# An antibody Fv against a Streptomyces carrier domain-containing protein

The target is a carrier domain-containing protein from Streptomyces.

Target sequence: MSDQLTPGHALLLEFVDLPELLDGIGRDDDLTTAGLNSGDLIRLALAIEEQTGNPLDDDELTALHTVAGIDQVLTARSADVSEAA

Starting Fv: VH: EVQLVESGGGLVQPGGSLRLSCAASGFTFSDYSMNWVRQAPGKGLEWVGEIDVLFLPPTTHYAESVKGRFTISRDDSKNSLYLQMNSLKTEDTAVYYCARDDLTLSGGRTRFLGLDPWGQGTTVTVSS VL: DIVMTQTPLSLSVTPGQPASISCKSSQSLEFRKRYQFLNWVLQKPGQSPQRLIYEASNRASGVPDRFSGSGSGTDFTLKISRVEAEDVGVYYCMQGLKLPTFGQGTKLEIK

Modelled complex:
């Protein structure tokens, strides 16, 4: 089941202009070469900040270029929220 | 002070070419996506295109009315934005503005703040 | 493309009186039930455009508090509580949810 949706992939599908660009995308594939536009990145960043309550730092912004990086950011922030609760 | 200054406008015949420049100062130019917006005489504002640096390498997007004829580029070492206009038509006659996409990503919460600042504009007249 | 429709296209106001401009979008500009990708821009006579309101309701730096923006989804309003002579110009709404588009503009004049 190597094609199961991860949290990062599922998040992208909520708002990308052309969801077919994500068909067959690998976890380490660069999203810019897959054709995502600036509005997609802005919406991605807003969604993560809203979901987790904290601004993205520079390392996290760099990570948003791949599905794996998005997953890593979401996982790290989910652990932080659980601890605060 | 944050400043954008356009140049390179002029009179050109239909089918001709022209290259506009936009010189930026007062901010870290390489951190910001940039836009071209135009205004035909007596008309409203029309977005022309963008060069986006949120993803690297930079990507460009264009209004349908100019796609295939106009090319946006930037030179971060010169703090400069460019618009190459080819196959010009009389309907391309306008004042051309450059504008910075004021997006707060680094060091703060992501916010879409719109276009700020705008340059003073440069006039392109396409006429036989 | 998202079509932005402004009404009225022209507005003549006695100084000190309120003004109201409507902007409607062909698609919702709301993201995550929170963000409104709608800006207001003012172009004063003989000047370049300048940012006035961002995210539907937030005044840009230096914008007087007599300007206010409101609305969500597809319906947005710019209000000026007491029009002054310096407020003359053309007001545009702009969406930034997708590739940007502008309304037709509303020309504000003093009568």
């Amino acid at each position: 089941m190597s094609d199961q949706l991860t949290p990062g992939h599922a998040l992208l599908l909520e708002f990308v202009d052309l969801p077919e660009l994500l068909d067959g995308i690998g976890r380490d594939d660069d999203l810019t070469t897959a054709g995502l536009n600036s509005g997609d990145l802005i919406r991605l960043a807003l969604a993560i900040e809203e979901q987790t309550g904290n601004p993205l730092d520079d390392d996290e912004l760099t990570a948003l270029h791949t599905v794996a990086g998005i997953d890593q950011v979401l996982t790290a922030r989910s652990a932080d929220v659980s601890e605060a609760a | 002070e944050v400043q954008l200054v356009e140049s390179g406008g002029g009179l050109v015949q239909p089918g001709g070419s022209l290259r506009l420049s936009c010189a930026a100062s007062g901010f870290t130019f390489s951190d910001y996506s940039m836009n071209w917006v135009r205004q035909a005489p007596g008309k409203g504002l029309e977005w022309v295109g963008e060069i986006d640096v949120l993803f690297l390498p930079p990507t460009t997007h264009y209004a349908e009315s100019v796609k295939g004829r106009f090319t946006i580029s930037r030179d971060d070492s010169k703090n400069s934005l460019y618009l190459q206009m080819n196959s010009l038509k009389t309907e391309d006659t306008a004042v051309y503005y450059c504008a910075r996409d004021d997006l707060t990503l680094s060091g703060g919460r992501t916010r879409f703040l719109g276009l700020d600042p705008w340059g003073q504009g440069t006039t392109v007249t396409v006429s036989s | 493309d998202i079509v932005m429709t402004q009404t009225p296209l022209s507005l003549s106001v006695t100084p000190g009186q309120p003004a109201s401009i409507s902007c409607k979008s062909s698609q919702s500009l709301e993201f995550r039930k929170r963000y409104q990708f709608l800006n207001w821009v003012l172009q004063k006579p003989g000047q370049s455009p300048q940012r006035l309101i961002y995210e539907a309701s937030n005044r840009a730096s230096g914008v007087p508090d007599r300007f206010s923006g409101s609305g969500s989804g597809t319906d947005f309003t710019l209000k000026i509580s007491r029009v002054e002579a310096e407020d003359v110009g053309v007001y545009y709404c702009m969406q930034g949810l997708k590739l940007p588009t502008f309304g037709q503009g509303t020309k504000l004049e003093i009568k």

Nothing here has been assayed: all structures and effects on binding are computed predictions.

## The light chain around target R43

The first variant combines H:S106R, L:Y35K and L:F37K (H: and L: mark the heavy and light chains, target residues have no prefix, and each chain is numbered sequentially). H:S106 in CDR-H3 grazes D58 and L61. In CDR-L1, L:Y35 rests on L46, and L:F37 covers I42, R43 and L46.

In predicted binding, these changes make the Fv inferior to the starting design. The variant cannot be placed reliably on the target, so its contacts are unknown. Lysines are probably poor substitutes for rings over a largely hydrophobic helix face, though no one change can be blamed.

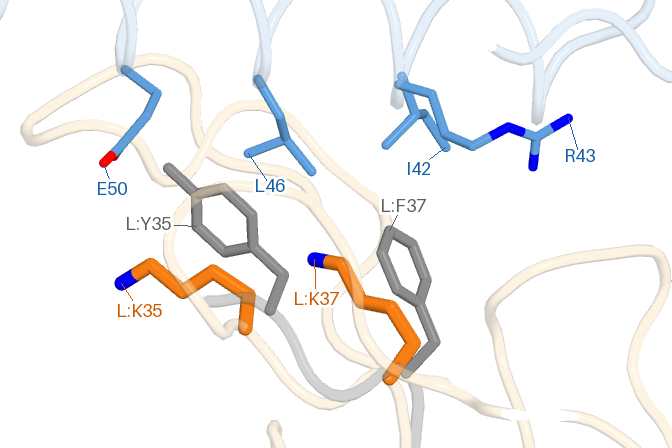
L:F37K and L:Y35K are laid onto the earlier pose beside I42, R43, L46 and E50, with old side chains gray, new ones orange and target residues blue. In every panel, a dashed line is a polar contact in that particular model; only those that persist from model to model count as bonds in the text.

L:R34K alters a CDR-L1 arginine that forms a salt bridge with target E50. With this change, predicted affinity holds, and the starting design is retained. The lysine only brushes E50, which suggests that the bridge contributes little.

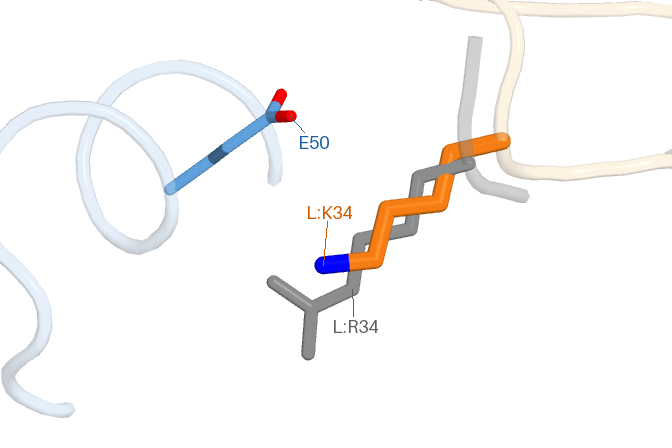
L:R34K is shown with target E50.

L:F37L replaces just the ring that covers I42, R43 and L46. What it does, in the model, is reduce binding. No dependable pose emerges, but since leucine is also hydrophobic, the site may need the reach or flat shape of phenylalanine.

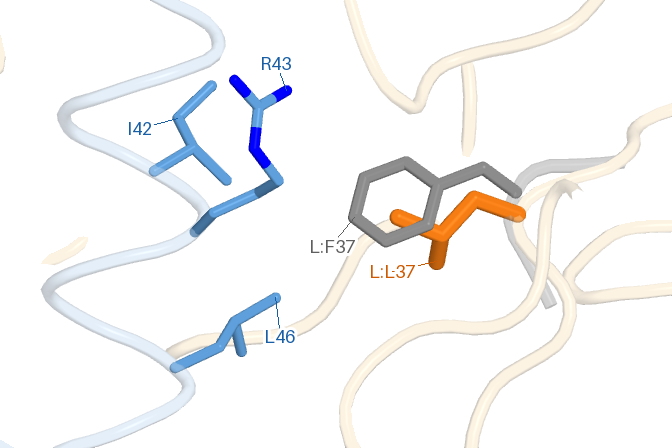
L:F37L is shown beside I42, R43 and L46.

L:L97Y changes a CDR-L3 leucine that lies against R43 and hydrogen-bonds to it through the backbone. In terms of binding the target, it is predicted to make the Fv far superior to the starting design, and this variant becomes the best design so far. Tyrosine makes the same kinds of contact, so these alone do not explain the gain. An aromatic face may suit the flat, positive guanidinium group of R43 better than an aliphatic branch does.

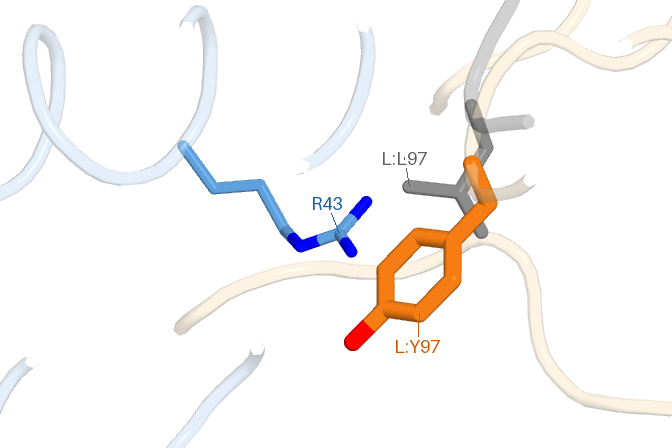
L:L97Y is shown next to R43.

## CDR-H3 and the light chain along the helix bearing L46

H:T110I removes a CDR-H3 threonine that sits against A45 and L46 and hydrogen-bonds to E49 through both side chain and backbone. As a result, computed affinity decreases. Isoleucine keeps the backbone bond but leans on L61, which H:L105 leaves, while H:R109 meets P55 and H:R111 engages L46 and E49. These new contacts apparently fail to repay the loss of the hydroxyl and of threonine's fit on the helix.

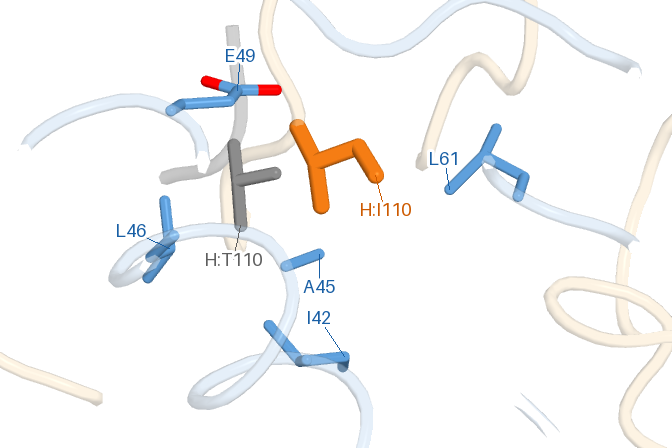
H:T110I is shown among I42, A45, L46, E49 and L61.

L:F31I exchanges a CDR-L1 ring that spans F15, R43 and L46. Its predicted effect is to reduce binding. Isoleucine still reaches F15 and R43 but misses L46, and target E50 trades its salt bridge with L:R32 for one with H:R109. The shorter side chain probably cannot cover the whole patch.

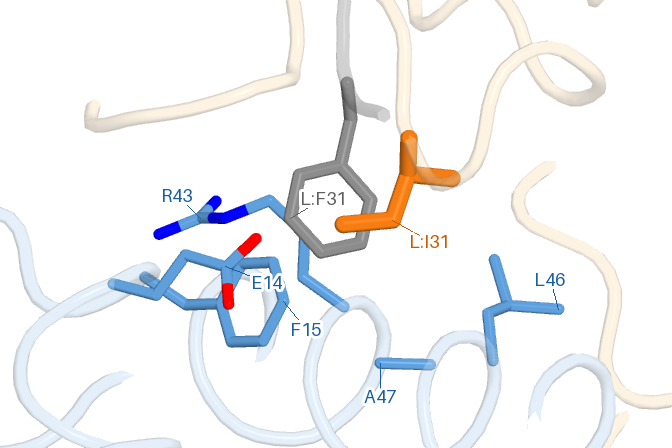
L:F31I is shown with E14, F15, R43, L46 and A47.

H:T110H puts a polar ring in place of the threonine that contacts A45, L46 and E49. In modelled binding, this makes the Fv inferior to the best design so far. Histidine retains the packing and a side-chain bond to E49, but the backbone bond disappears, as does a hydrogen bond from L:Y35 to target E50. Together with the isoleucine result, this suggests a site that prefers a side chain both small and polar.

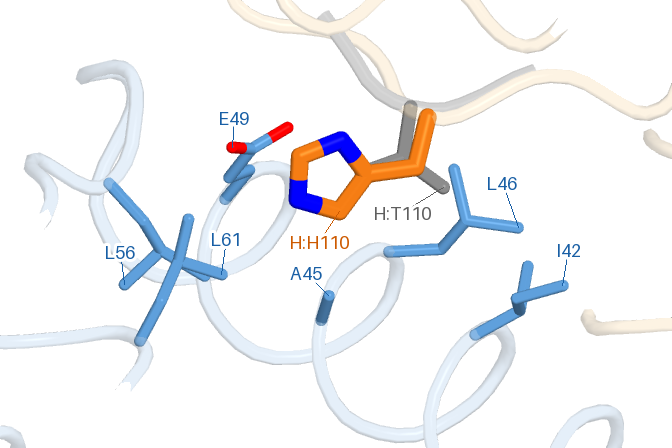
H:T110H is shown with nearby target residues, including A45, L46 and E49.

The next variant joins H:F112L and H:L113R in CDR-H3 with L:K98S in CDR-L3. H:F112 only skims I42, H:L113 has no lasting contact, and L:K98 lies against D17 in a salt bridge. As a result of these changes, predicted affinity increases, and all three are carried forward.

H:L112 now rests on L46, H:R113 lies along I42 and hydrogen-bonds to S38, and L:S98 holds D17 by a hydrogen bond. H:T110 gives up A45 and its backbone bond to E49. Engaging two nearly idle positions plausibly outweighs that loss, although the credit cannot be divided among the changes.

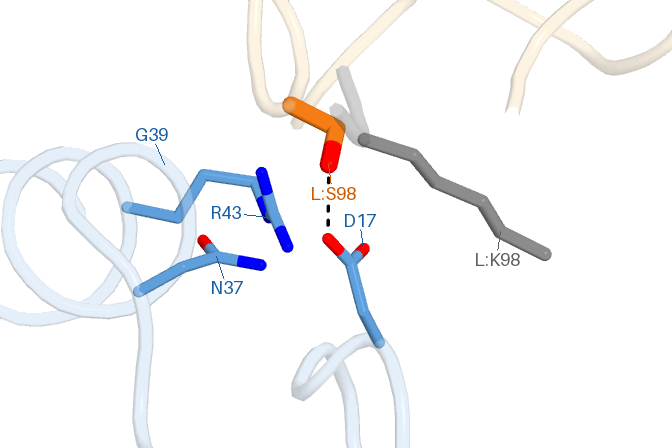
L:K98S is shown with D17, N37, G39 and R43.

H:D52N, L:F31S and L:Y35W come together. H:D52 in CDR-H2 touches S38, L:F31 covers F15, R43, L46 and A47, and L:Y35 sits on L46. What the combination is expected to do is reduce binding.

Asparagine makes only glancing contact with S38 and I42, serine keeps R43 alone, and tryptophan spreads over L46 and E50. H:L112 also parts from L46, and L:F37 from I42. Losing the ring of L:F31 is a likely contributor, given the result of L:F31I.

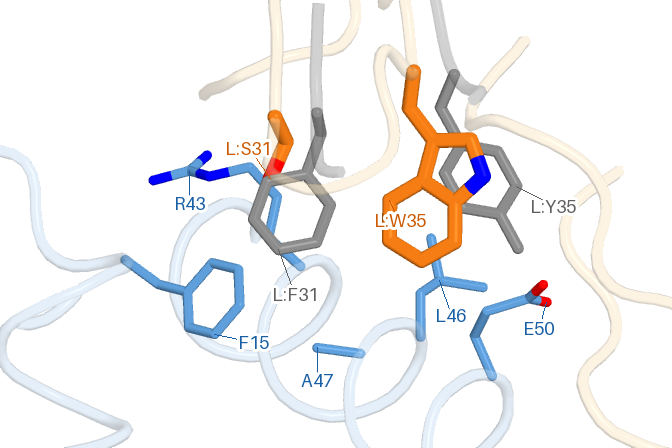
L:F31S and L:Y35W are shown with F15, R43, L46, A47 and E50.

Another variant carries H:T110H, H:R113Y and L:Y97F. Beforehand, H:T110 hydrogen-bonds to E49, H:R113 engages S38 and I42, and L:Y97 lies against R43. As a binder of the target, it is predicted to be inferior to the best design so far.

Phenylalanine preserves the R43 contacts, but histidine has no stable partner, and the new tyrosine keeps I42 without bonding to S38. The lost heavy-chain hydrogen bonds offer the simplest explanation, leaving the value of the L:Y97 hydroxyl unresolved.

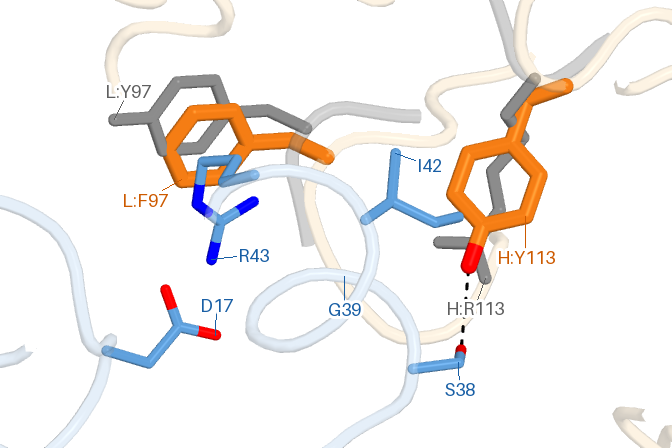
L:Y97F and H:R113Y are shown with D17, S38, G39, I42 and R43.

H:P57N, L:F37I and L:Y97W replace a CDR-H2 proline with no persistent contact, the ring over I42, R43 and L46, and the tyrosine on R43. As a result, computed affinity decreases sharply.

Tryptophan maintains the packing and backbone bond with R43, whereas neither asparagine nor isoleucine settles against the target, and H:L54 loses L41. Removing the L:F37 ring probably matters, as with L:F37L, though the bulk of tryptophan or a looser loop without proline may add to the cost.

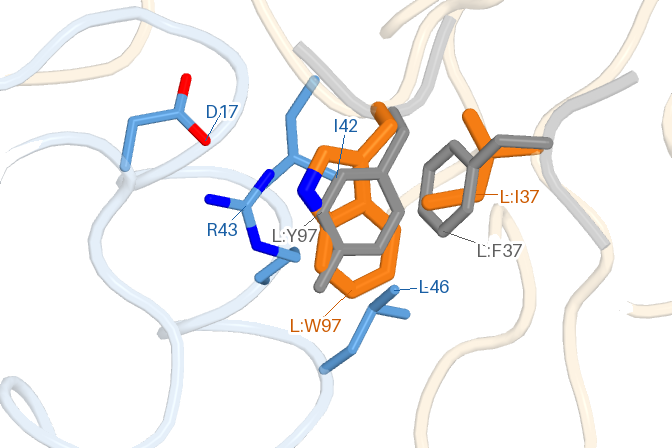
L:Y97W and L:F37I are shown with D17, I42, R43 and L46.

## The surface around S38, L41 and H65

H:F55M changes a CDR-H2 ring nestled among L41, L61, L64 and H65. In the model it essentially leaves binding as it was, and phenylalanine stays. Methionine keeps these contacts except L61, so a large, flexible hydrophobic side chain seems able to do much the same job.

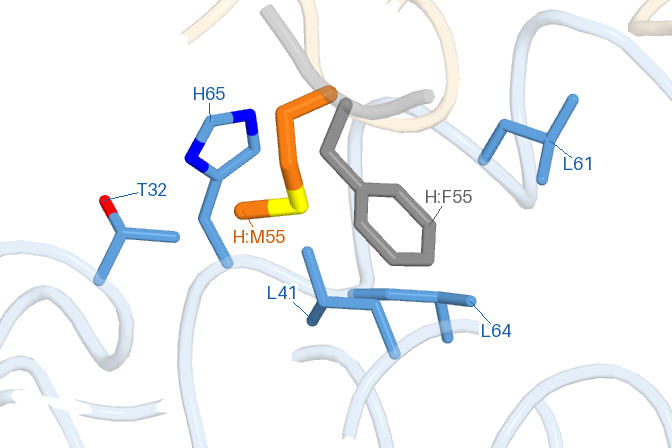
H:F55M is shown among T32, L41, L61, L64 and H65.

H:L56K alters the neighboring leucine, which only grazes H65. In predicted binding, the variant is on par with the best design so far, and it is not carried forward. The lysine hydrogen-bonds to H65 through its backbone, while H:L54 loses L41. Such a bond requires no particular side chain, so the added charge probably offers little.

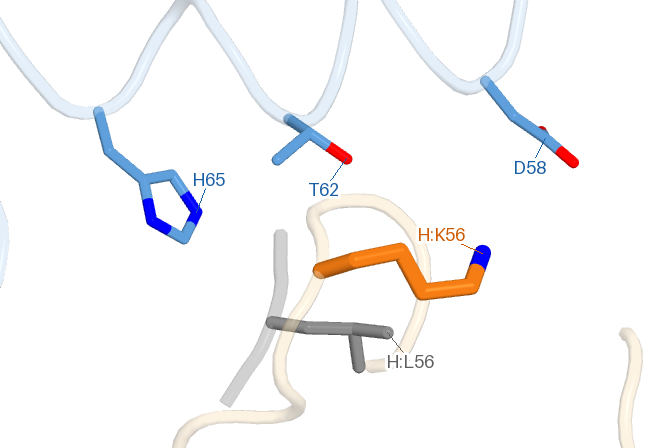
H:L56K is shown with D58, T62 and H65.

H:E50S shortens a CDR-H2 glutamate that hydrogen-bonds to S38. As a result, modelled affinity increases, and the variant becomes the best design so far.

Serine itself makes no sustained contact. Around it, H:L54 reaches A45, H:L56 forms a backbone-to-backbone hydrogen bond with L61, and framework residue H:H61 settles against S38, although L:F31 loses A47. Removing a long, charged side chain may let the loop seat more closely and avoid the cost of stripping water from a carboxylate. A hydrogen bond need not be worth the group that makes it.

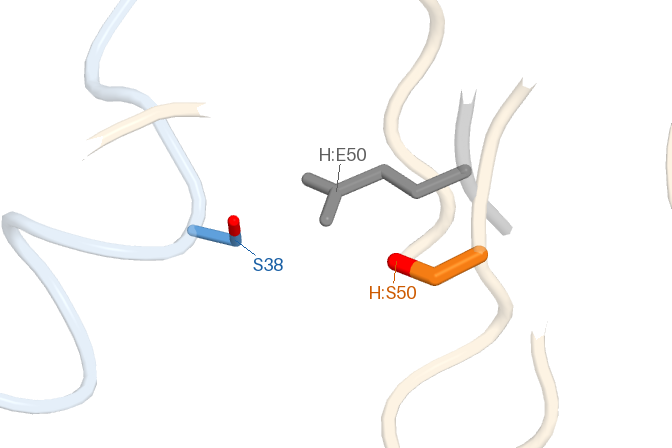
H:E50S is shown next to S38.

H:R113H replaces the CDR-H3 arginine that hydrogen-bonds to S38. What this does, by prediction, is reduce binding. Histidine finds no regular partner, and the contacts gained with H:E50S vanish, despite new ones from H:L105, H:S106 and H:G107. Arginine's length probably lets it reach S38 and may help keep the heavy chain seated.

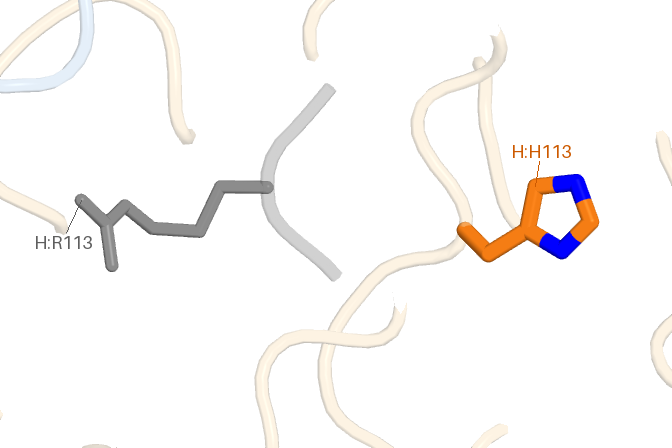
H:R113H is shown with the old binder laid onto the new pose and no target residue near enough to draw.

H:L56H, L:Y97A and L:S98N are made together. H:L56 now rests on L61 and bonds through its backbone to L61 and H65, L:Y97 lies against R43, and L:S98 hydrogen-bonds to D17 and N37. In terms of binding, the changes are expected to make the Fv inferior to the best design so far.

Asparagine keeps serine's partners, but histidine falls out of contact, and alanine retains only the backbone bond to R43. Uncovering R43 and releasing CDR-H2 from L61 and H65 could each contribute.

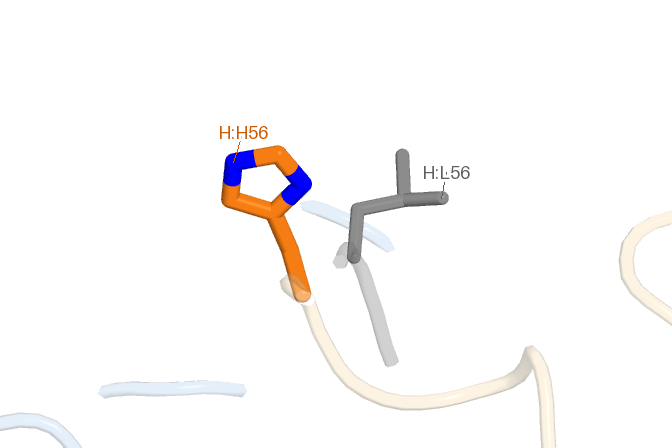
H:L56H is shown with the old binder superimposed on the new pose, without any target residue in drawing range.

H:L54G, H:L56D and L:F37Y alter three hydrophobic contacts: H:L54 covers L41, I42 and A45, H:L56 engages L61 and H65, and L:F37 rests on I42. As a result, predicted affinity decreases greatly.

Glycine offers only a backbone bond to H65, aspartate has no lasting contact, and tyrosine merely brushes I42, R43 and L46. H:F55 also loses L44 and L64. Much of the nonpolar packing of CDR-H2 is gone, which probably accounts for part of the drop, but the effect of the added hydroxyl cannot be separated from it.

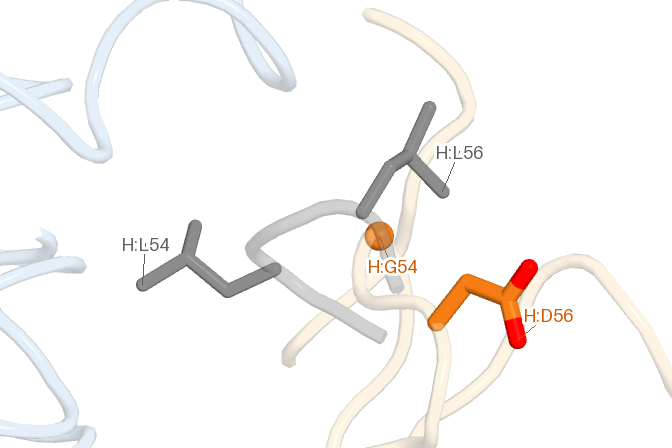
H:L54G and H:L56D are shown with the old binder laid onto the new pose and no target residue close enough to appear.

## The whole interface

The best design overall is the variant that adds H:E50S to L:L97Y, H:F112L, H:L113R and L:K98S. It is predicted to bind far better than the starting design, and its interface is modelled with confidence.

Final Fv: VH: EVQLVESGGGLVQPGGSLRLSCAASGFTFSDYSMNWVRQAPGKGLEWVGSIDVLFLPPTTHYAESVKGRFTISRDDSKNSLYLQMNSLKTEDTAVYYCARDDLTLSGGRTRLRGLDPWGQGTTVTVSS VL: DIVMTQTPLSLSVTPGQPASISCKSSQSLEFRKRYQFLNWVLQKPGQSPQRLIYEASNRASGVPDRFSGSGSGTDFTLKISRVEAEDVGVYYCMQGYSLPTFGQGTKLEIK

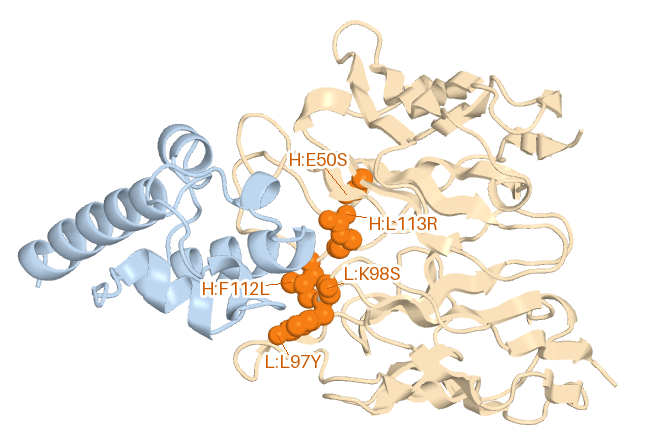
The final complex is shown with the target pale blue, the binder pale orange and the side chains that differ from the start as orange spheres.

The predictions favor aromatic cover for the target helix that bears I42, R43 and L46. L:Y97 against R43 gives the largest gain, and both L:F31 and L:F37 outperform the aliphatic residues tried singly in their place. L:Y35, H:L103 and H:L112 complete this surface, though their individual worth is untested.

Around L41, L61 and L64, the favored design presents the hydrophobic side chains of H:L54, H:F55 and H:L56. This region seems more tolerant: H:F55M and H:L56K are roughly neutral, at least before H:E50S is introduced.

Among polar positions, the predictions favor the small hydroxyl-bearing H:T110 at E49, the long H:R113 reaching S38, and serine over glutamate at H:50. The salt bridge from L:R34 appears dispensable. They argue against removing the light-chain rings, enlarging H:T110, shortening H:R113, or stripping CDR-H2 of its leucines, although the evidence for the last comes only from combined changes.